# Side-chain replacements in a minibinder against the Spo0A C-terminal domain

The starting design was an 80-residue helical minibinder against a sporulation initiation factor Spo0A C-terminal domain-containing protein from unclassified Bacillota.

Target sequence: MQLSDILFRLGIYRIYQCHDYVFTTVTLACQDPELLQALSRRLYPAAAVQCQCTPIAVSRGIRNAVSRAWRLNPSLFSVIAGHPVLTPPTPREFLCMVCNYLWAQETRASAPTTSAL

Starting binder: MSREERAREILKELAKREDLSMEIREDIENIAQTGPFRDKEDNIDLVEEIKKEVAKNPEAVKLLEELIKLIKEEMEEEES

Backbone model:
């Protein structure tokens, strides 16, 4: 399931301003997981440059997106995380679970063609 | 009153203030939803930015400063 499909199922639709904030921030965190340890100092500023907005707009957009997704489809968080998620996640937890999900999916999808070829 | 109870009381008061923008009230509600003491560093960072945005509102600034203090005190006790 691609990132765009994950966001769609979470109700984070492309017509919402926060969609691009979430998409960009997840993409950056997947490429450089150390950014997740420095949200306001590194990750949000980097995403803000790409989205041509402010770091605070990115932070708000992500928090609003997580809050809305939790209200609309809370069970999907457990699917993405691979374990029960019983309370609304923080932005860091959300970004981390999505990145881990995409990484695990990529690892399974990239399993080598067997030498039986 | 416990530190968390006071923090939630501050968040509830801020969320009701009509002199704050809807955007700021949404920020406050989102902090309350996950909890003021979950990811304390990120919560402090957001509240510091909100405080800058409402610098002309001394009542809101006072509440936000108290909230930051409570979060920092909770961090210090967890580290001890």
């Amino acid at each position: 399931m691609q990132l765009s499909d994950i966001l769609f199922r979470l109700g984070i639709y492309r017509i919402y301003q926060c969609h691009d904030y979430v998409f960009t921030t997840v993409t950056l965190a997947c490429q450089d997981p150390e950014l997740l340890q420095a949200l306001s100092r590194r990750l949000y500023p980097a995403a803000a440059v790409q989205c041509q907005c402010t770091p605070i707009a990115v932070s708000r957009g992500i928090r609003n997106a997580v809050s809305r997704a939790w209200r609309l489809n809370p069970s999907l968080f457990s699917v993405i995380a691979g374990h029960p998620v019983l309370t609304p996640p923080t932005p860091r937890e959300f970004l981390c679970m999505v990145c881990n999900y995409l990484w695990a999916q990529e690892t399974r999808a990239s399993a080598p063609t067997t030498s039986a070829l | 009153m416990s530190r968390e109870e006071r923090a939630r009381e501050i968040l509830k008061e801020l969320a009701k203030r009509e002199d704050l923008s809807m955007e700021i009230r949404e920020d406050i509600e989102n902090i309350a939803q996950t909890g003021p003491f979950r990811d304390k560093e990120d919560n402090i960072d957001l509240v510091e930015e909100i405080k800058k945005e409402v610098a002309k509102n001394p009542e809101a600034v006072k509440l936000l400063e108290e909230l930051i203090k409570l979060i920092k005190e909770e961090m210090e006790e967890e580290e001890s």

The binder sat on the target through its second and third helices and the loop between them. Its E23, D27 and E53 formed salt bridges with target R60, while D42, N43 and L46 met target R63. Binder N30 hydrogen-bonded to target N64 and S67, and loop residues R38 and D39 reached the target stretch from T87 to E93. All structures and binding outcomes here were computed, and none was measured experimentally.

## Trial 1: D39Y+E49D

Following D39Y+E49D, predicted binding was greatly reduced. Binder D39 had formed a salt bridge with target R92, and E49 had rested against target I56. The variant could not be placed reliably, so losing that bridge was only a possible cause. The starting design was kept.

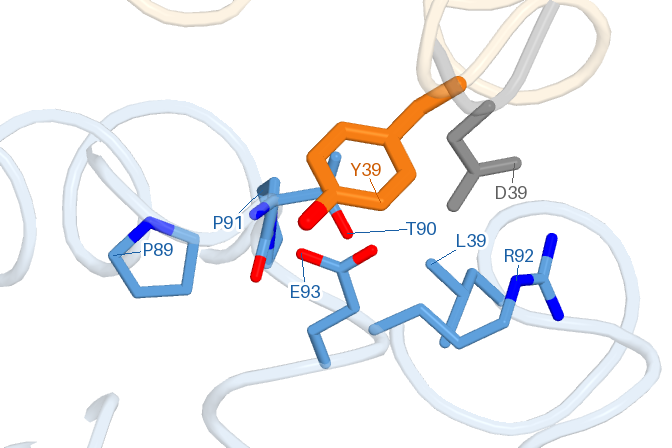
D39Y overlaid on the earlier pose near target T90 and R92, with the old side chain gray, the new one orange and target residues blue. The close-ups each come from a single predicted structure, whose polar contacts are dashed; a bond that most other predictions lack is treated as absent in the text.

## Trial 2: D27E+N30D

Predicted affinity after D27E+N30D was sharply reduced. Binder E27 still paired with target R60, but D30 lost the hydrogen bonds to target N64 and S67, and binder E23 and Q33 lost interactions too. Aspartate cannot donate hydrogen bonds as asparagine does, which may have mattered, as may the extra length at 27.

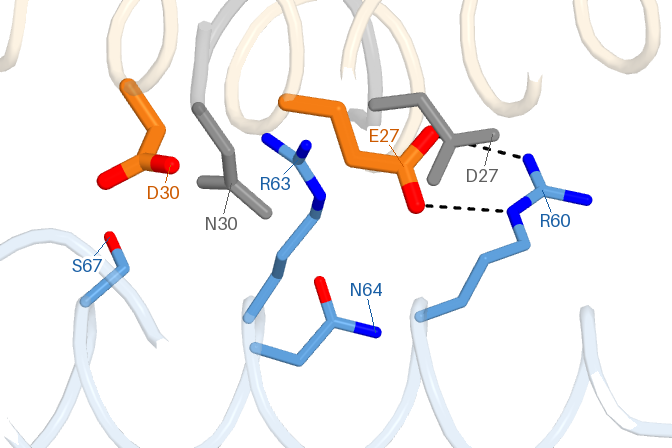
N30D and D27E beside target R60, R63, N64 and S67.

## Trial 3: E23A+D27A

With E23A+D27A, modelled binding went far down. Both binder acids had lain against target R60 and formed salt bridges with it. A23 made no lasting contact and A27 only grazed the arginine, which probably left its positive charge poorly compensated.

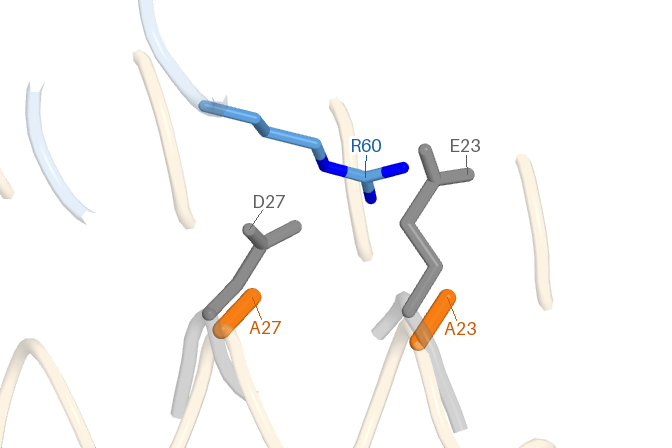
D27A and E23A beside target R60.

## Trial 4: T34W+D39Y

Predicted binding after T34W+D39Y was far worse than that of the best design so far. Binder T34 had sat against target P88 and T90, with D39 bridging to target R92. No dependable pose emerged. Both variants carrying D39Y shared that fate, casting suspicion on the tyrosine, although it was never tested alone.

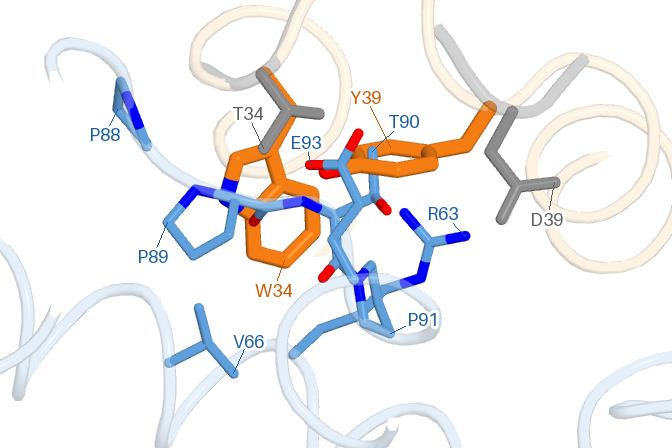
T34W and D39Y overlaid on the earlier pose, near target R63, P88 and T90.

## Trial 5: E26N+E49G

Following E26N+E49G, predicted affinity increased relative to the best design so far. Binder E26 had hardly reached target N64, whereas the shorter, neutral N26 hydrogen-bonded to it. G49 gave up most of its contact with target I56, which binder L46 now packed against.

The amide pairing could explain the gain, but its share could not be separated from the glycine's. Binder T34 also lost contact with target T90, and D42 its backbone hydrogen bond to target R63. Both replacements were carried forward.

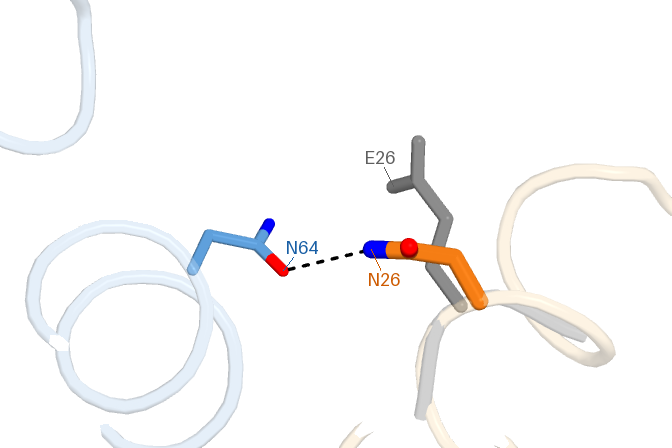
E26N beside target N64.

## Trial 6: R38Y+D45L

Following R38Y+D45L, computed binding was greatly reduced. Binder R38 had hydrogen-bonded to target T87 and the P88 backbone and paired with target E93; tyrosine kept only the packing against target T90. Binder L45 traded a hydrogen bond to target S40 for contact with target P55 and I56. The added nonpolar contact apparently could not repay the polar losses.

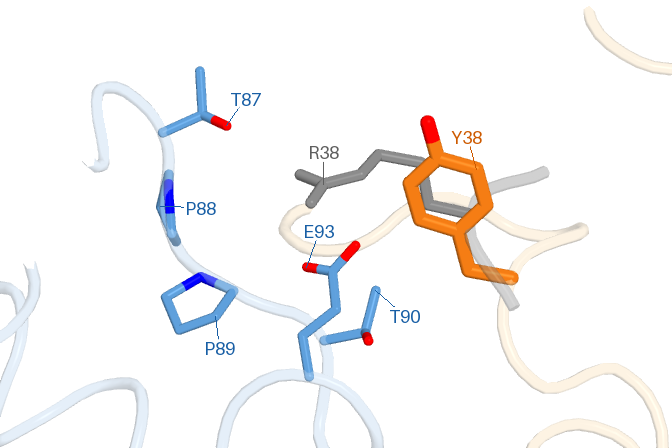
R38Y beside target T87, P88, T90 and E93.

## Trial 7: E23W+N30Q

Expected affinity after E23W+N30Q was much lower. Tryptophan removed an acid that had paired with target R60, and glutamine lengthened the amide that had bonded to target N64 and S67. Either could have hurt, but the placement was too uncertain to read new contacts.

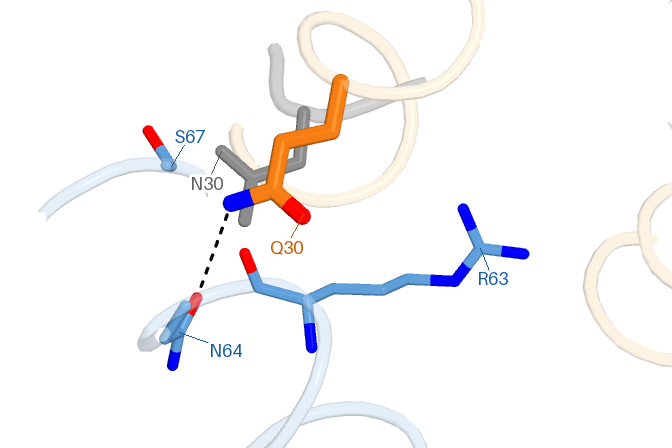
N30Q with target R63, N64 and S67.

## Trial 8: E4K+R38E

With E4K+R38E, predicted binding went down steeply. Binder position 4 had no stable target contact before or after. E38 lost the arginine's hydrogen bonds and its salt bridge to target E93, and merely brushed target T90. Reversing the charge opposite a target acid was the likelier cause.

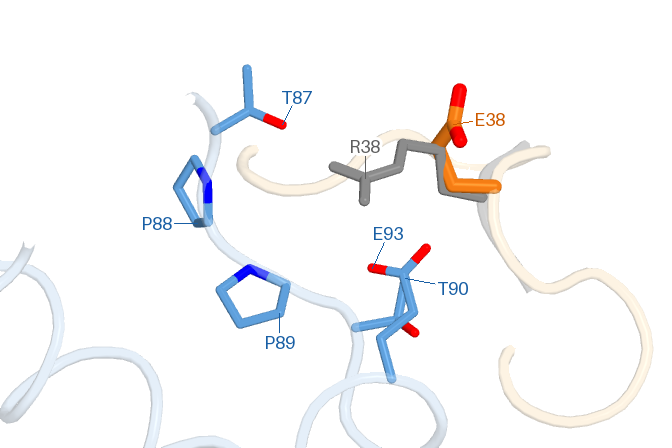
R38E beside target T87, P88, T90 and E93.

## Trial 9: R38Q+D42S

Modelled binding after R38Q+D42S was far worse than that of the best design so far. The replacements neutralized the binder's partners for target E93 and R63. Losing both salt bridges was a reasonable explanation, though there was no trustworthy pose to check it against.

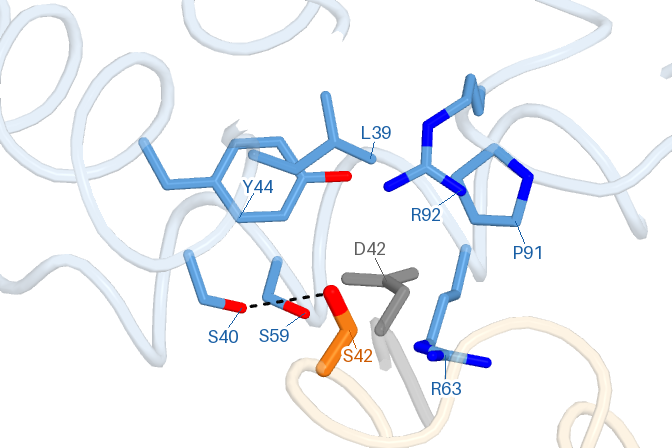
D42S with target L39, S40, S59 and R63.

## Trial 10: T34Q+L46F

Following T34Q+L46F, predicted affinity increased over the best design so far. Binder L46 had touched target I56 and R63, and F46 extended that packing to target S59 and R60. An aromatic ring offers a broad face to arginine side chains, which plausibly suited this patch.

Binder Q34 exchanged threonine's packing against target P88 for light contacts with target R63, V66 and P88 through P91. The ring was the more visible change, but neither replacement was isolated. Both were carried forward.

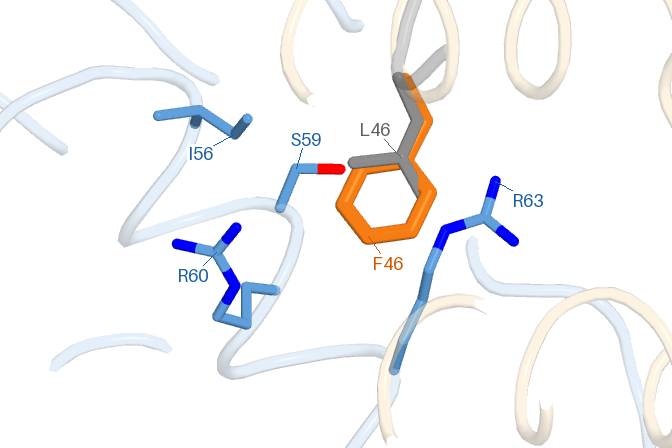
L46F beside target I56, S59, R60 and R63.

## Trial 11: G49Y+E53V

Following G49Y+E53V, predicted binding was strongly reduced. Binder Y49 restored packing against target I56, but V53 lost the salt bridge to target R60 and found no other steady contact. The charge pair seemed to be worth more than the added surface.

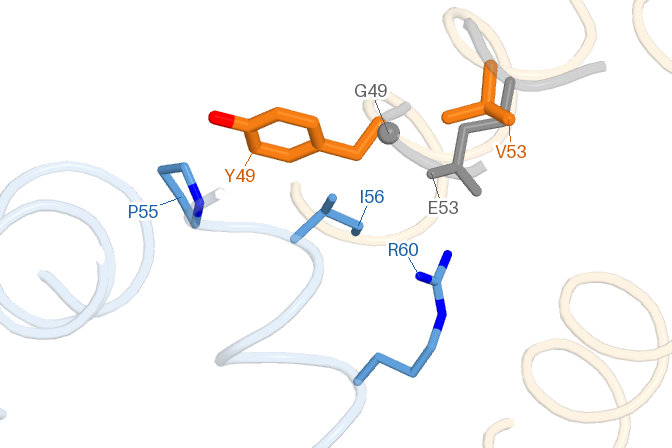
G49Y and E53V near target P55, I56 and R60.

## Trial 12: D45T+F46D

Computed affinity after D45T+F46D was reduced. Binder T45 still touched target S40 but no longer hydrogen-bonded to it. D46 replaced the ring's broad packing with a hydrogen bond to target S59 and a salt bridge to target R63, while binder D42 lost its own bridge to that arginine. The new acid may simply have displaced an existing partner, and contacts gained elsewhere evidently did not compensate.

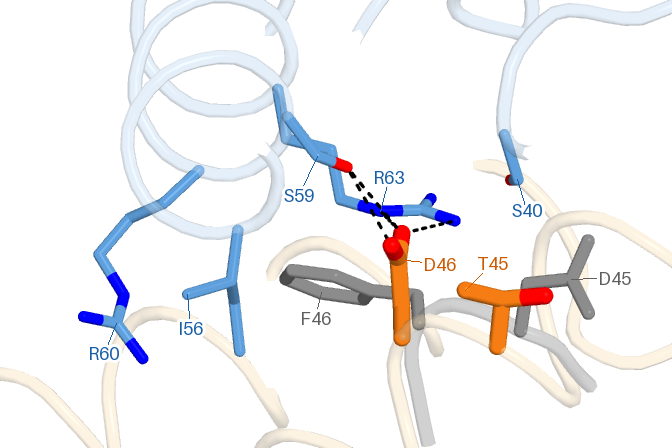
F46D and D45T beside target S40, I56, S59, R60 and R63.

## Trial 13: D27A+Q33N

With D27A+Q33N, expected binding fell a long way. Binder A27 lost the salt bridge to target R60, and the shorter N33 lost the hydrogen bond to target S67. Binder E23 and N26 also let go of target R60 and N64, respectively, suggesting a looser hold along the second helix.

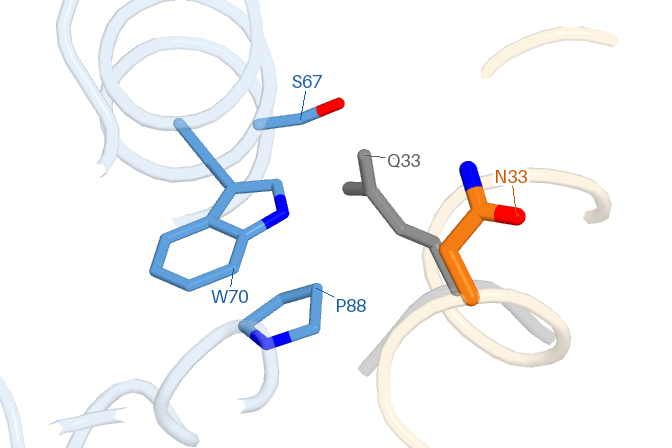
Q33N near target S67, W70 and P88.

## Trial 14: Q34K+E53S

Predicted binding after Q34K+E53S was much worse than that of the best design so far. Lysine added positive charge at a position that had been near target R63, and serine removed an acid from beside target R60. Both seemed electrostatically unfavorable, but no reliable bound arrangement was available to confirm it.

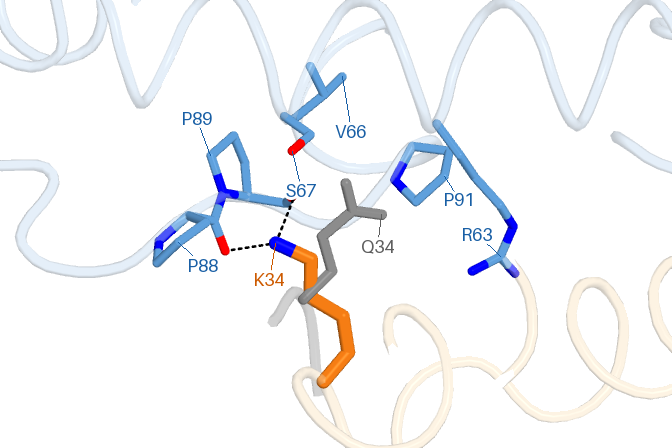
Q34K with target R63, V66, S67 and P88.

## Trial 15: I50V+E53R

Following I50V+E53R, modelled affinity decreased sharply against the best design so far. Binder V50 lost only a faint contact with target I56. R53 lay against target R60, turning a salt bridge into a close pair of like charges. That repulsion probably outweighed a new hydrogen bond from binder Q34 to target R63.

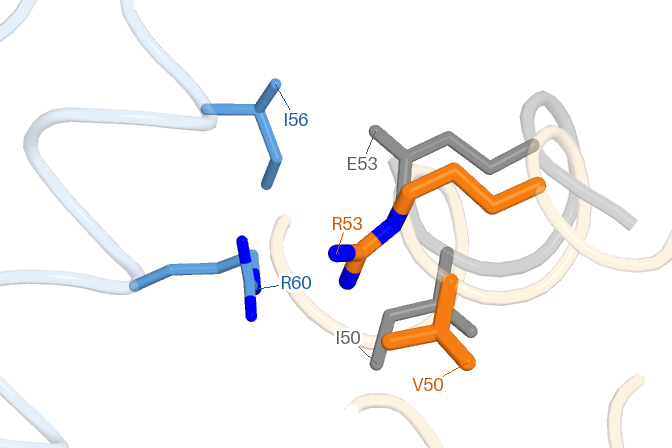
E53R and I50V near target I56 and R60.

## Trial 16: D27N+F46V

Following D27N+F46V, predicted binding was greatly reduced, and the binder shifted on the target. Binder N27 left target R60 for R63 and N64, while the smaller V46 touched target R63 and P91 in place of the ring's wider patch. Binder N26 and N30 lost their hydrogen bonds to target N64, as did Q33 to target S67. The acid and the ring may together have held the original alignment.

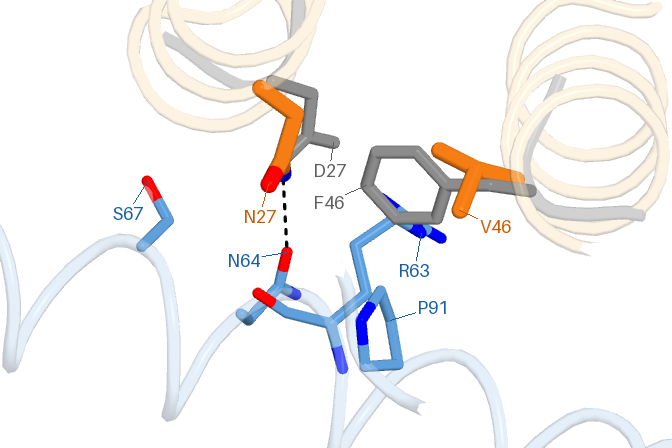
F46V and D27N near target R63, N64, S67 and P91, with the old binder overlaid on the new pose.

## The resulting design

The best design overall came from trial 10 and carried E26N+T34Q+L46F+E49G. Its predicted binding was far better than that of the start, and its interface was modelled with confidence.

Final binder: MSREERAREILKELAKREDLSMEIRNDIENIAQQGPFRDKEDNIDFVEGIKKEVAKNPEAVKLLEELIKLIKEEMEEEES

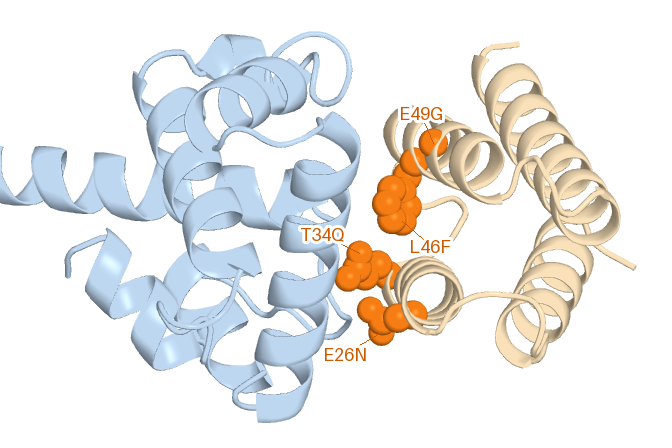
The whole final complex, with the target pale blue, the binder pale orange and side chains that differ from the start as orange spheres.

## What this target wanted from a binder

The predictions favored acids facing the target's arginines: binder E23, D27 and E53 around target R60, D42 at target R63, and D39 at target R92. Binder position 38 was best as arginine, which combined hydrogen bonds to the target loop with a salt bridge to target E93.

Around those charges, they favored amides at binder 26, 30 and 33 for target N64 and S67, with binder N43 and D45 retaining hydrogen bonds to target R63 and S40, respectively. Phenylalanine at binder 46 covered the target helix from I56 to R63, accompanied by lightly contacting Q34 and G49.

Because replacements came in pairs, these preferences remained inferences. The predictions argued against neutralizing or reversing the paired charges, changing the length or chemistry of the amides at binder 30 and 33, shrinking the ring at 46, and giving up polar contacts for hydrophobic bulk.